Q: What is the target, and where does the binder sit on it?

A: It is a bacterial 6-phosphogluconolactonase, an enzyme of the pentose phosphate pathway. The 78-residue minibinder pairs its second strand with the target's N-terminal strand and lays its first helix alongside. The structures and the changes in binding all come from computer prediction, not measurement.

Q: Here is the target: MKNNFTLHIFKSSEALVATLSDAIISVLKSAIEQRGHAFIALSGGSTPKKLFESLSGADLEWNKVIITLVDERWVSPNSAESNENLIKNTLLQNNASFANFIPLKNSALEAQDGVLITANRLQEIDKLDIVVLGMGGDGHTASFFPHAKGLENALTTKELCCATEATVAPYSRITLSRNFLLSAKHLFLHIEGEQKRNVFDLACGSSDELEIPIIAMMQQTQPKLEVYYA

And the starting binder: GVNMKLEVKRDDKGKARLTVDLVSFDSPKDDELTSVLLYEIDDFFLDTFDEITDDPKDVLKKLQKKAKEVYDDFMRKQ

Computed backbone of the complex, before any changes:
């Protein structure tokens, strides 16, 4: 199977955010009701900022939600380039400030040196309920950058996370592995704008996941990729 | 082949969205058809329908008709 996804097309970012936030809240509530907790992994970047702000005010038992990241820049958590910093300043506000957070960054010098520490933190996650991906203009998702050092391992390893070298600074990255991300119950991709849509369409017509890494997340039967586009 | 399933839904605020379920296999002809269908259906939906006032059933019917026109035109050009 080459392509297996649902594409949700919205006329505005506001409509997308409203619908995606409701979908996320519904899954989190169901997980809490069934198992007493929920696990979610989120990507950084400018695209999800309004989604995070919308989620922050949601009425649910946030103290039963455990939030982690899909990937992270190996920089200080106080850096403007830190995904942890973004989450703390947008999502972990208001009602969502009661959520639990598992950071990927640790005190190791480089991401490669910190992988085992981060993997140990992640062992308590049996299965992610939700993964929310973004995508770059080069087709990267997570820290799966085209032809990057560590990419093939990130796409194939059975480990929970691994180090990669991004093609743009900050270069040192830690990422959840493809296999761990694809173990999730629900997989969302949040993209906005014509440039991102053109890249997604190119991915649909290609089989070269080393050149266009989002392809690696588009072919599985489960979790079926749900693309939110505006 | 390309299996494309269309659905139009209205949210709690009355705004319509288009949902496209797509399953395809590796084939150059199917890749080209997929690209044309996605572009034309998206363009038609985004440019044509008032998401607040239009009936989702009517929008879906028009989208299905548009998809058939795109498919027929693609096949004629082959």
């Amino acid at each position: 199977m080459k392509n297996n996804f649902t594409l949700h097309i919205f006329k505005s970012s506001e409509a997308l955010v409203a619908t995606l936030s409701d979908a996320i809240i519904s899954v989190l509530k169901s997980a809490i009701e069934q198992r007493g907790h929920a696990f979610i992994a989120l990507s950084g970047g400018s695209t999800p900022k309004k989604l995070f702000e919308s989620l922050s005010g949601a009425d649910l038992e946030w103290n039963k939600v455990i939030i982690t990241l899909v990937d992270e820049r190996w920089v200080s958590p106080n850096s403007a380039e830190s995904n942890e910093n973004l989450i703390k300043n947008t999502l972990l506000q208001n009602n969502a400030s009661f959520a639990n957070f598992i950071p990927l960054k640790n005190s190791a010098l480089e991401a490669q040196d910190g992988v085992l520490i981060t993997a140990n933190r992640l062992q308590e996650i049996d299965k992610l309920d939700i993964v929310v991906l973004g995508m770059g203009g080069d087709g990267h998702t997570a820290s799966f950058f085209p032809h990057a050092k560590g990419l093939e391992n990130a796409l194939t390893t059975k480990e929970l996370c691994c180090a990669t070298e991004a093609t743009v600074a900050p270069y040192s990255r830690i990422t959840l592995s493809r296999n761990f991300l694809l173990s999730a119950k629900h997989l969302f991709l949040h993209i906005e704008g014509e440039q991102k849509r053109n890249v997604f369409d190119l991915a649909c017509g290609s089989s070269d996941e080393l050149e266009i890494p989002i392809i690696a997340m588009m072919q599985q039967t489960q979790p079926k990729l749900e693309v939110y586009y505006a | 082949g390309v299996n494309m399933k269309l659905e139009v839904k209205r949210d709690d605020k009355g705004k319509a969205r288009l949902t496209v379920d797509l399953v395809s296999f590796d084939s150059p002809k199917d890749d080209e058809l997929t690209s044309v269908l996605l572009y034309e259906i998206d363009d038609f939906f985004l440019d044509t329908f008032d998401e607040i006032t239009d009936d989702p059933k009517d929008v879906l019917k028009k989208l299905q008709k548009k998809a058939k026109e795109v498919y027929d035109d693609f096949m004629r050009k082959q």

Call the best design so far the template. Is there any binding benefit from V20Q with E51Q? The binder's Val20 pairs backbones with target Leu7, and its loop residue Glu51 rests against target Lys11.

A: None. The pair is predicted to be a severe liability, and the mutant has no reliable docked position. A polar glutamine may unsettle the pairing strand where valine suits it, though the two swaps aren't separated.

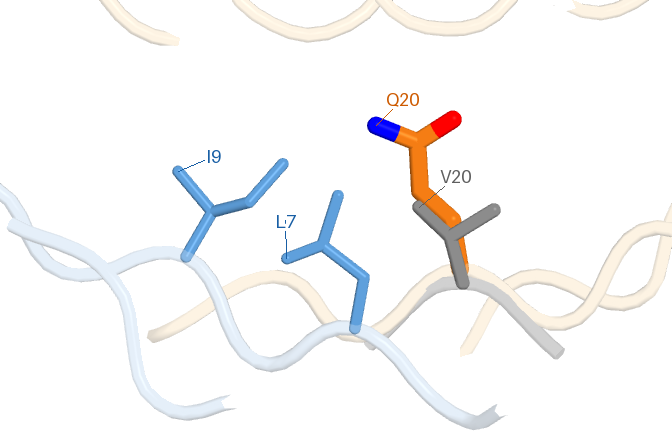
V20Q is laid onto the template's pose near target Leu7 and Ile9, with the old side chain gray, the new one orange and target residues blue. These views use one predicted model apiece and draw its polar contacts as dashes; the text goes by what most predictions agree on, which may be fewer bonds.

Q: Is D21R an upgrade? Asp21, on the binder's pairing strand, touches and hydrogen-bonds to target Thr6 and forms a salt bridge with Lys224.

A: No, a steep predicted downgrade, with no convincing placement on the target. Reversing the charge probably turns attraction to Lys224 into repulsion.

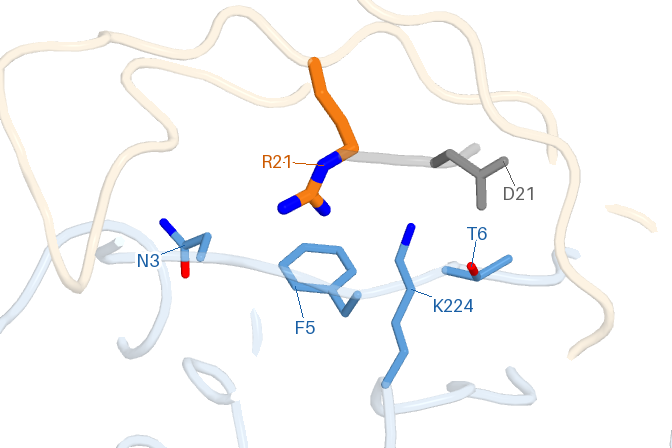
D21R is overlaid on the template's pose beside target Asn3, Phe5, Thr6 and Lys224.

Q: The binder's loop residue Phe25 leans on target Met1, while its helix residue Asp31 meets target Gly205 and salt-bridges Lys2. Is the F25D, D31Q mutant a poorer binder than the template?

A: No, it is predicted to bind better, and it becomes the template. Asp25 only grazes Met1 and Lys2, Gln31 stays against Gly205, and binder Lys15 gains a salt bridge with target Glu14. A polar residue may suit that loop better than an aromatic ring, but neither swap can be credited alone.

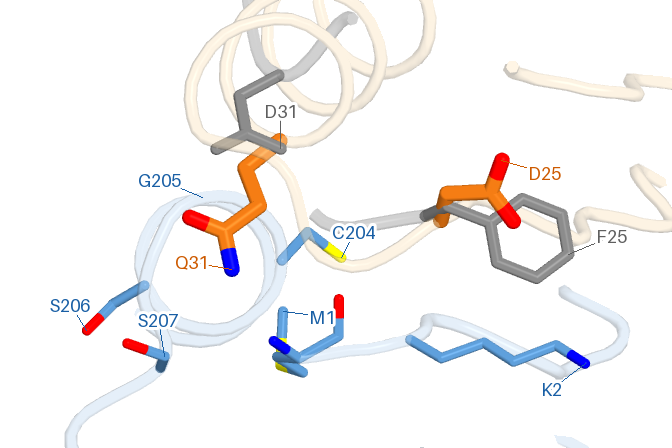
F25D and D31Q are shown with target Met1, Lys2 and Cys204 through Ser207.

Q: Binder Leu18 pairs backbones with target Ile9 and packs against it. Following L18W, how does binding compare with the template's?

A: It is modelled as worse. Trp18 keeps both contacts, but the binder loses the Lys15 salt bridge and the hydrogen bonds from Thr19 to target His8 and from Leu38 to target Arg197. The bulky ring may nudge its surroundings out of place.

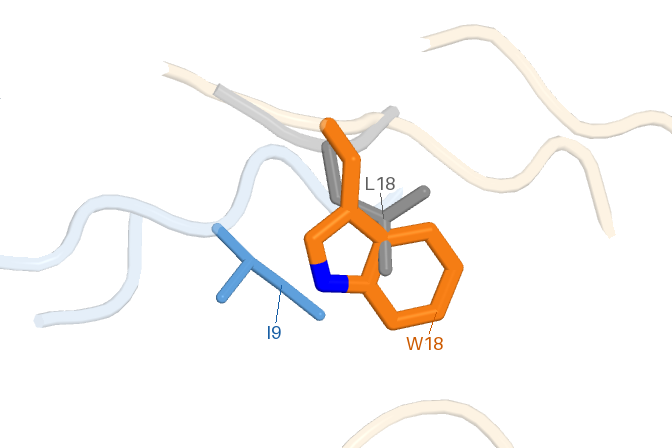
L18W is shown beside target Ile9.

Q: Any benefit from L22K? On the binder's strand, Leu22 lies against target Asn3 and Phe5 and shares backbone hydrogen bonding with Phe5.

A: None, it is a major predicted liability. No dependable binding arrangement emerges, plausibly because a charged side chain is costly to bury against the Phe5 ring.

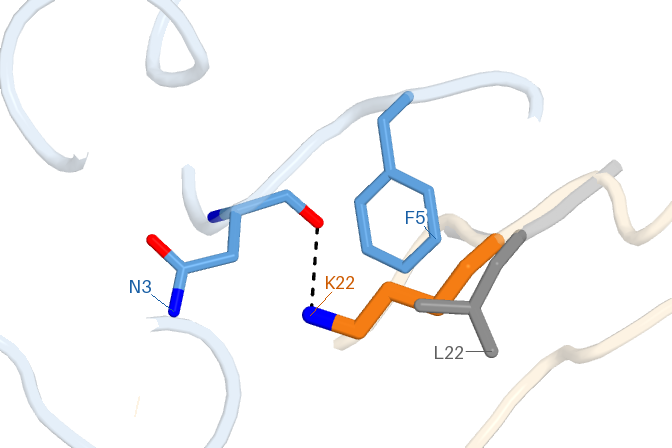
L22K is shown with target Asn3 and Phe5.

Q: Leu38, in the binder's helix, touches target Cys204, and its backbone hydrogen-bonds to Arg197. Is L38F an upgrade?

A: No, a predicted downgrade. Phe38 reaches target Phe5 and Leu7 as well as Cys204, but binder Asp42 stops packing against Arg197 and the Lys15 salt bridge goes. The larger ring may prop the helix away from its best fit, even while touching more.

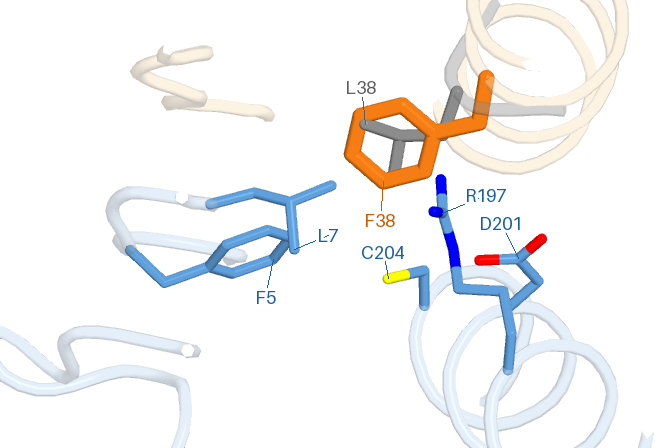
L38F is shown among target Phe5, Leu7, Arg197, Asp201 and Cys204.

Q: Further along that helix, Asp42 contacts target Ile9 and Arg197, with a salt bridge to the arginine. Is the D42T mutant a poorer binder?

A: No, it is a far better one in the prediction, and the new template. Thr42 keeps both neighbours and hydrogen-bonds to Arg197, although the salt bridges from positions 42 and 15 are gone. Threonine probably suits this mixed surface, offering a methyl group for Ile9 and a hydroxyl for Arg197 without burying a charge.

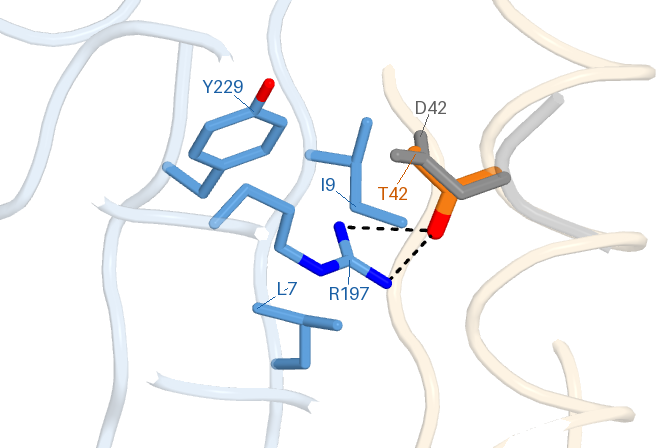
D42T is shown with target Leu7, Ile9, Arg197 and Tyr229.

Q: Back to binder Val20, the backbone partner of target Leu7. How does binding compare after V20N?

A: It is expected to be far worse. Asn20 holds no stable contact, the binder shifts, and its residues 22 to 24 lose contacts with target Met1, Lys2 and Asn3. Asparagine favors strands much less than valine does. Along with the glutamine mutant, this suggests that the position needs a hydrophobic strand former.

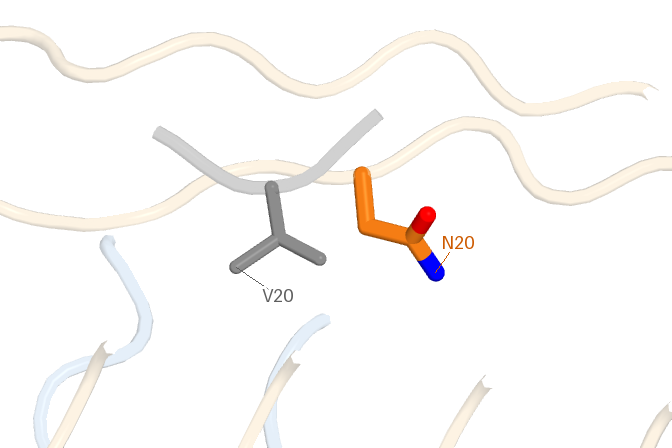
V20N is shown with the template binder laid onto the mutant's pose.

Q: Any benefit from L22Y with D25E? Binder Leu22 sits against target Asn3 and Phe5, and Asp25 skims target Met1 and Lys2.

A: None, together they are a large computed liability. Tyr22 retains leucine's contacts, Glu25 brushes Lys2, and binder Thr34 now meets target Cys204. Those contacts don't explain the drop. Tyrosine may be too large or too polar here, but the swaps can't be judged separately.

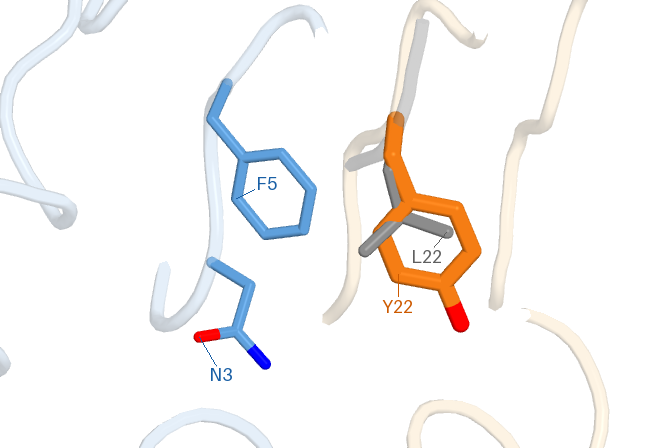
L22Y is shown against target Asn3 and Phe5.

Q: Is D21R an upgrade on this template when joined by E51Y? Binder Asp21 engages target Thr6 and Lys224, and Glu51 touches target Lys11.

A: No, a predicted downgrade. Arg21 still touches Thr6 but loses the hydrogen bond and the salt bridge. Tyr51 stays against Lys11, and binder Thr19 gains packing with target His8. Since both mutants carrying Arg21 fall behind, the charge reversal is the likelier cause.

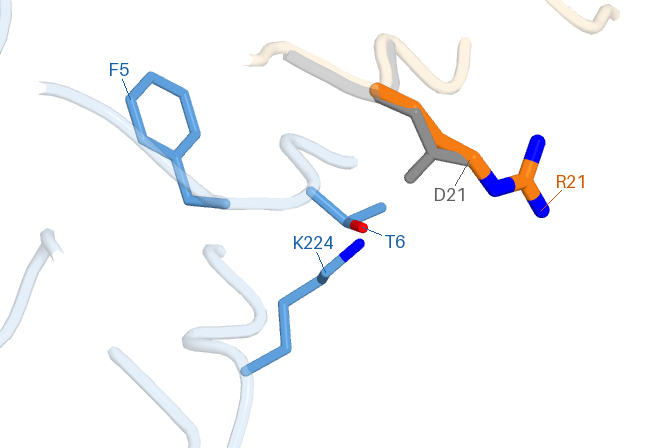
D21R is shown with target Phe5, Thr6 and Lys224.

Q: The binder's loop residue Asp12 has no lasting target contact, though it can approach the like-charged target Asp22. Is the D12A mutant a poorer binder?

A: No, it is predicted to be equivalent, so the template stays. Ala12 makes no steady contact either, which suggests that any repulsion here matters little.

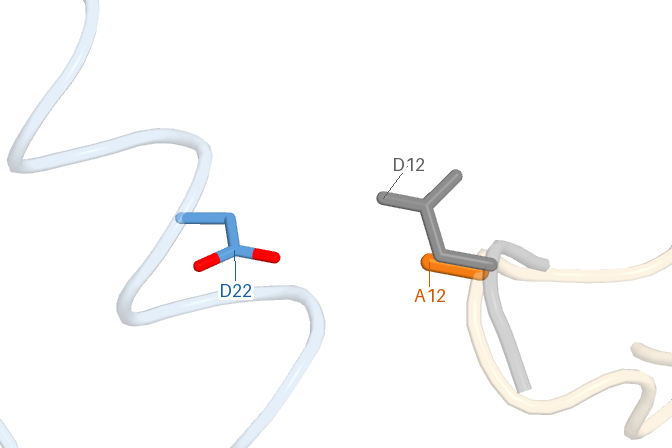
D12A is shown near target Asp22.

Q: Phe49, in the loop after the binder's first helix, hydrogen-bonds through its backbone to target Lys11. How does F49W compare?

A: It binds worse than the template in the prediction. Trp49 keeps that bond and adds packing against Lys11, so the contacts leave the loss unexplained. The bigger ring may fit the binder's own loop less well.

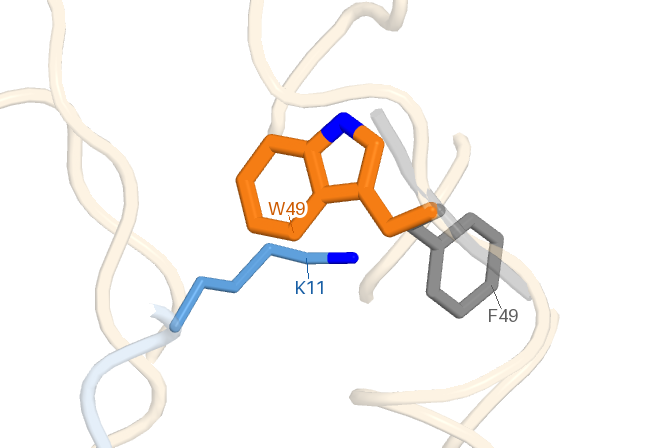
F49W is shown beside target Lys11.

Q: Any benefit from R17Y? Arg17, on the binder's pairing strand, lies against target Phe10.

A: Yes, a predicted benefit, and this mutant becomes the template. Tyr17 also lies against Phe10, and binder Thr19 gains packing with target His8. An aromatic ring is probably a better partner for Phe10 than a flexible, charged chain, and it also favors a strand.

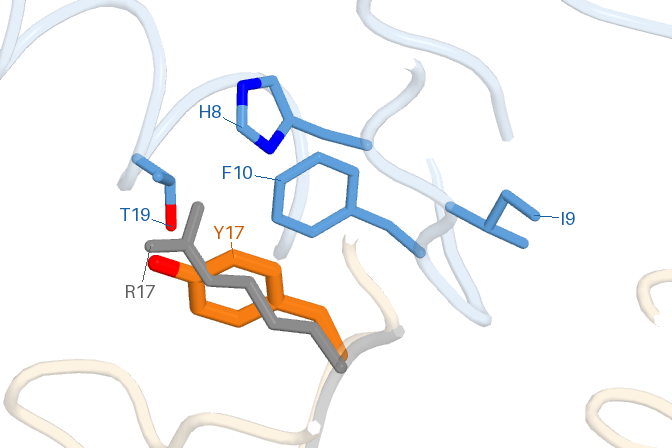
R17Y is shown with target His8, Ile9, Phe10 and Thr19.

Q: Binder Ser24 hydrogen-bonds to target Asn3 through backbone and side chain. Binder Gln31 touches target Gly205 and, in this template, hydrogen-bonds to Ser207. Is S24E with Q31S an upgrade?

A: No, it is modelled as a downgrade. Glu24 keeps hydrogen bonding to Asn3 and packs against it and Lys2, while Ser31 keeps Gly205 but loses Ser207. Either crowding at the strand's end or the shorter reach at position 31 could be responsible.

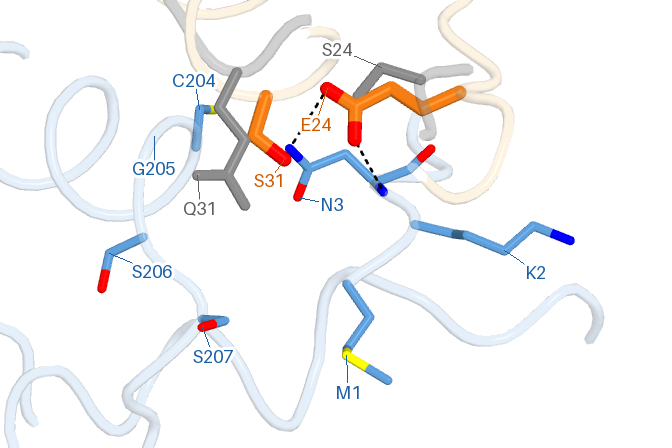
S24E and Q31S are shown with target Met1 through Asn3 and Cys204 through Ser207.

Q: Binder Tyr17 rests on target Phe10. Is the Y17F mutant a poorer binder?

A: No, its expected binding is equivalent, and the template keeps tyrosine. Phe17 makes the same contact, implying that the ring matters and the hydroxyl adds little.

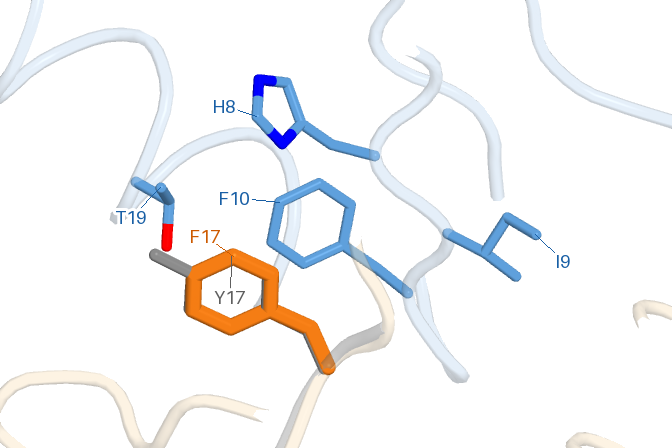
Y17F is shown with target His8, Ile9, Phe10 and Thr19.

Q: Binder Asp12 sits near target Asp22, and Gln31 contacts target Gly205 and Ser207. Following D12K and Q31L, how does binding compare?

A: It is predicted to be comparable, so neither swap is kept. Lys12 forms a salt bridge with Asp22, Leu31 touches target Lys2 and Gly205 without the Ser207 bond, and binder Leu38 gains contact with target Cys204. The effects may cancel, or these probably exposed contacts may count for little.

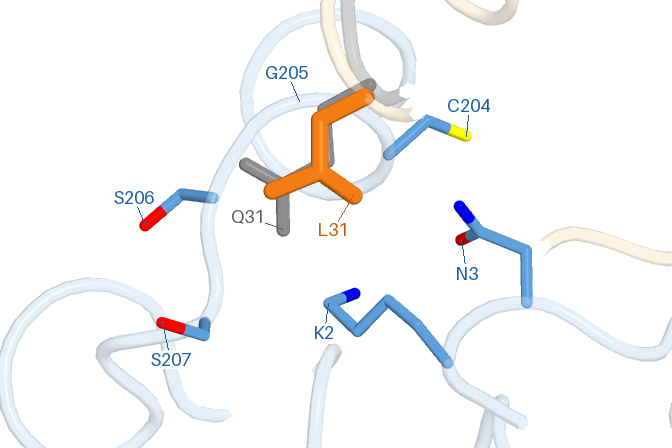
Q31L is shown with target Lys2, Asn3 and Cys204 through Ser207.

Q: Which design comes out best overall?

A: The one carrying R17Y, F25D, D31Q and D42T. It is predicted to bind far better than the starting binder, with a confidently modelled interface. Its sequence is: GVNMKLEVKRDDKGKAYLTVDLVSDDSPKDQELTSVLLYEITDFFLDTFDEITDDPKDVLKKLQKKAKEVYDDFMRKQ

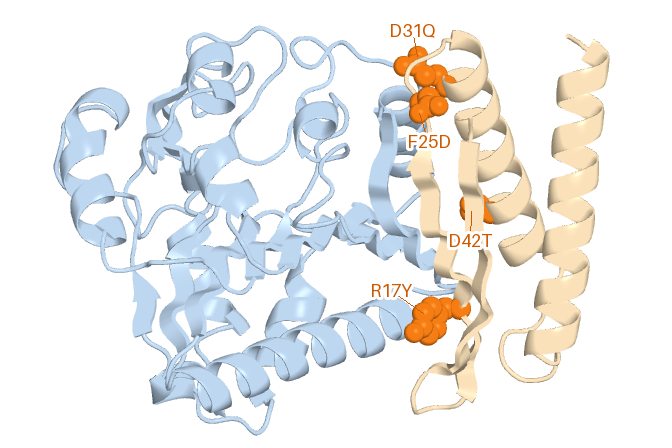
The whole complex is shown with the target pale blue, the binder pale orange and the side chains from R17Y, F25D, D31Q and D42T as orange spheres.

Q: So what does this target want from a binder?

A: The predictions favor a strand whose backbone pairs with target Ile9, Leu7, Phe5 and Asn3 through binder positions 18, 20, 22 and 24. Along it they favor an aromatic ring at 17 for target Phe10, moderate hydrophobic side chains at 18, 20 and 22, and an acid at 21 facing target Lys224.

On the helix, they favor leucine at 38 and a small, neutral hydrogen-bonding residue such as threonine at 42, between target Ile9 and Arg197. Binder Phe45 and Leu46 also cover Ile9, though no mutant tests them. The support for binder Ser24, Asp25 and Gln31 comes only from paired swaps, and position 12 appears tolerant.

They disfavor polar amides at 20, positive charge at 21 or 22, and larger rings at 18, 38 and 49, and possibly at 22. An extra contact or salt bridge does not by itself mean better predicted binding.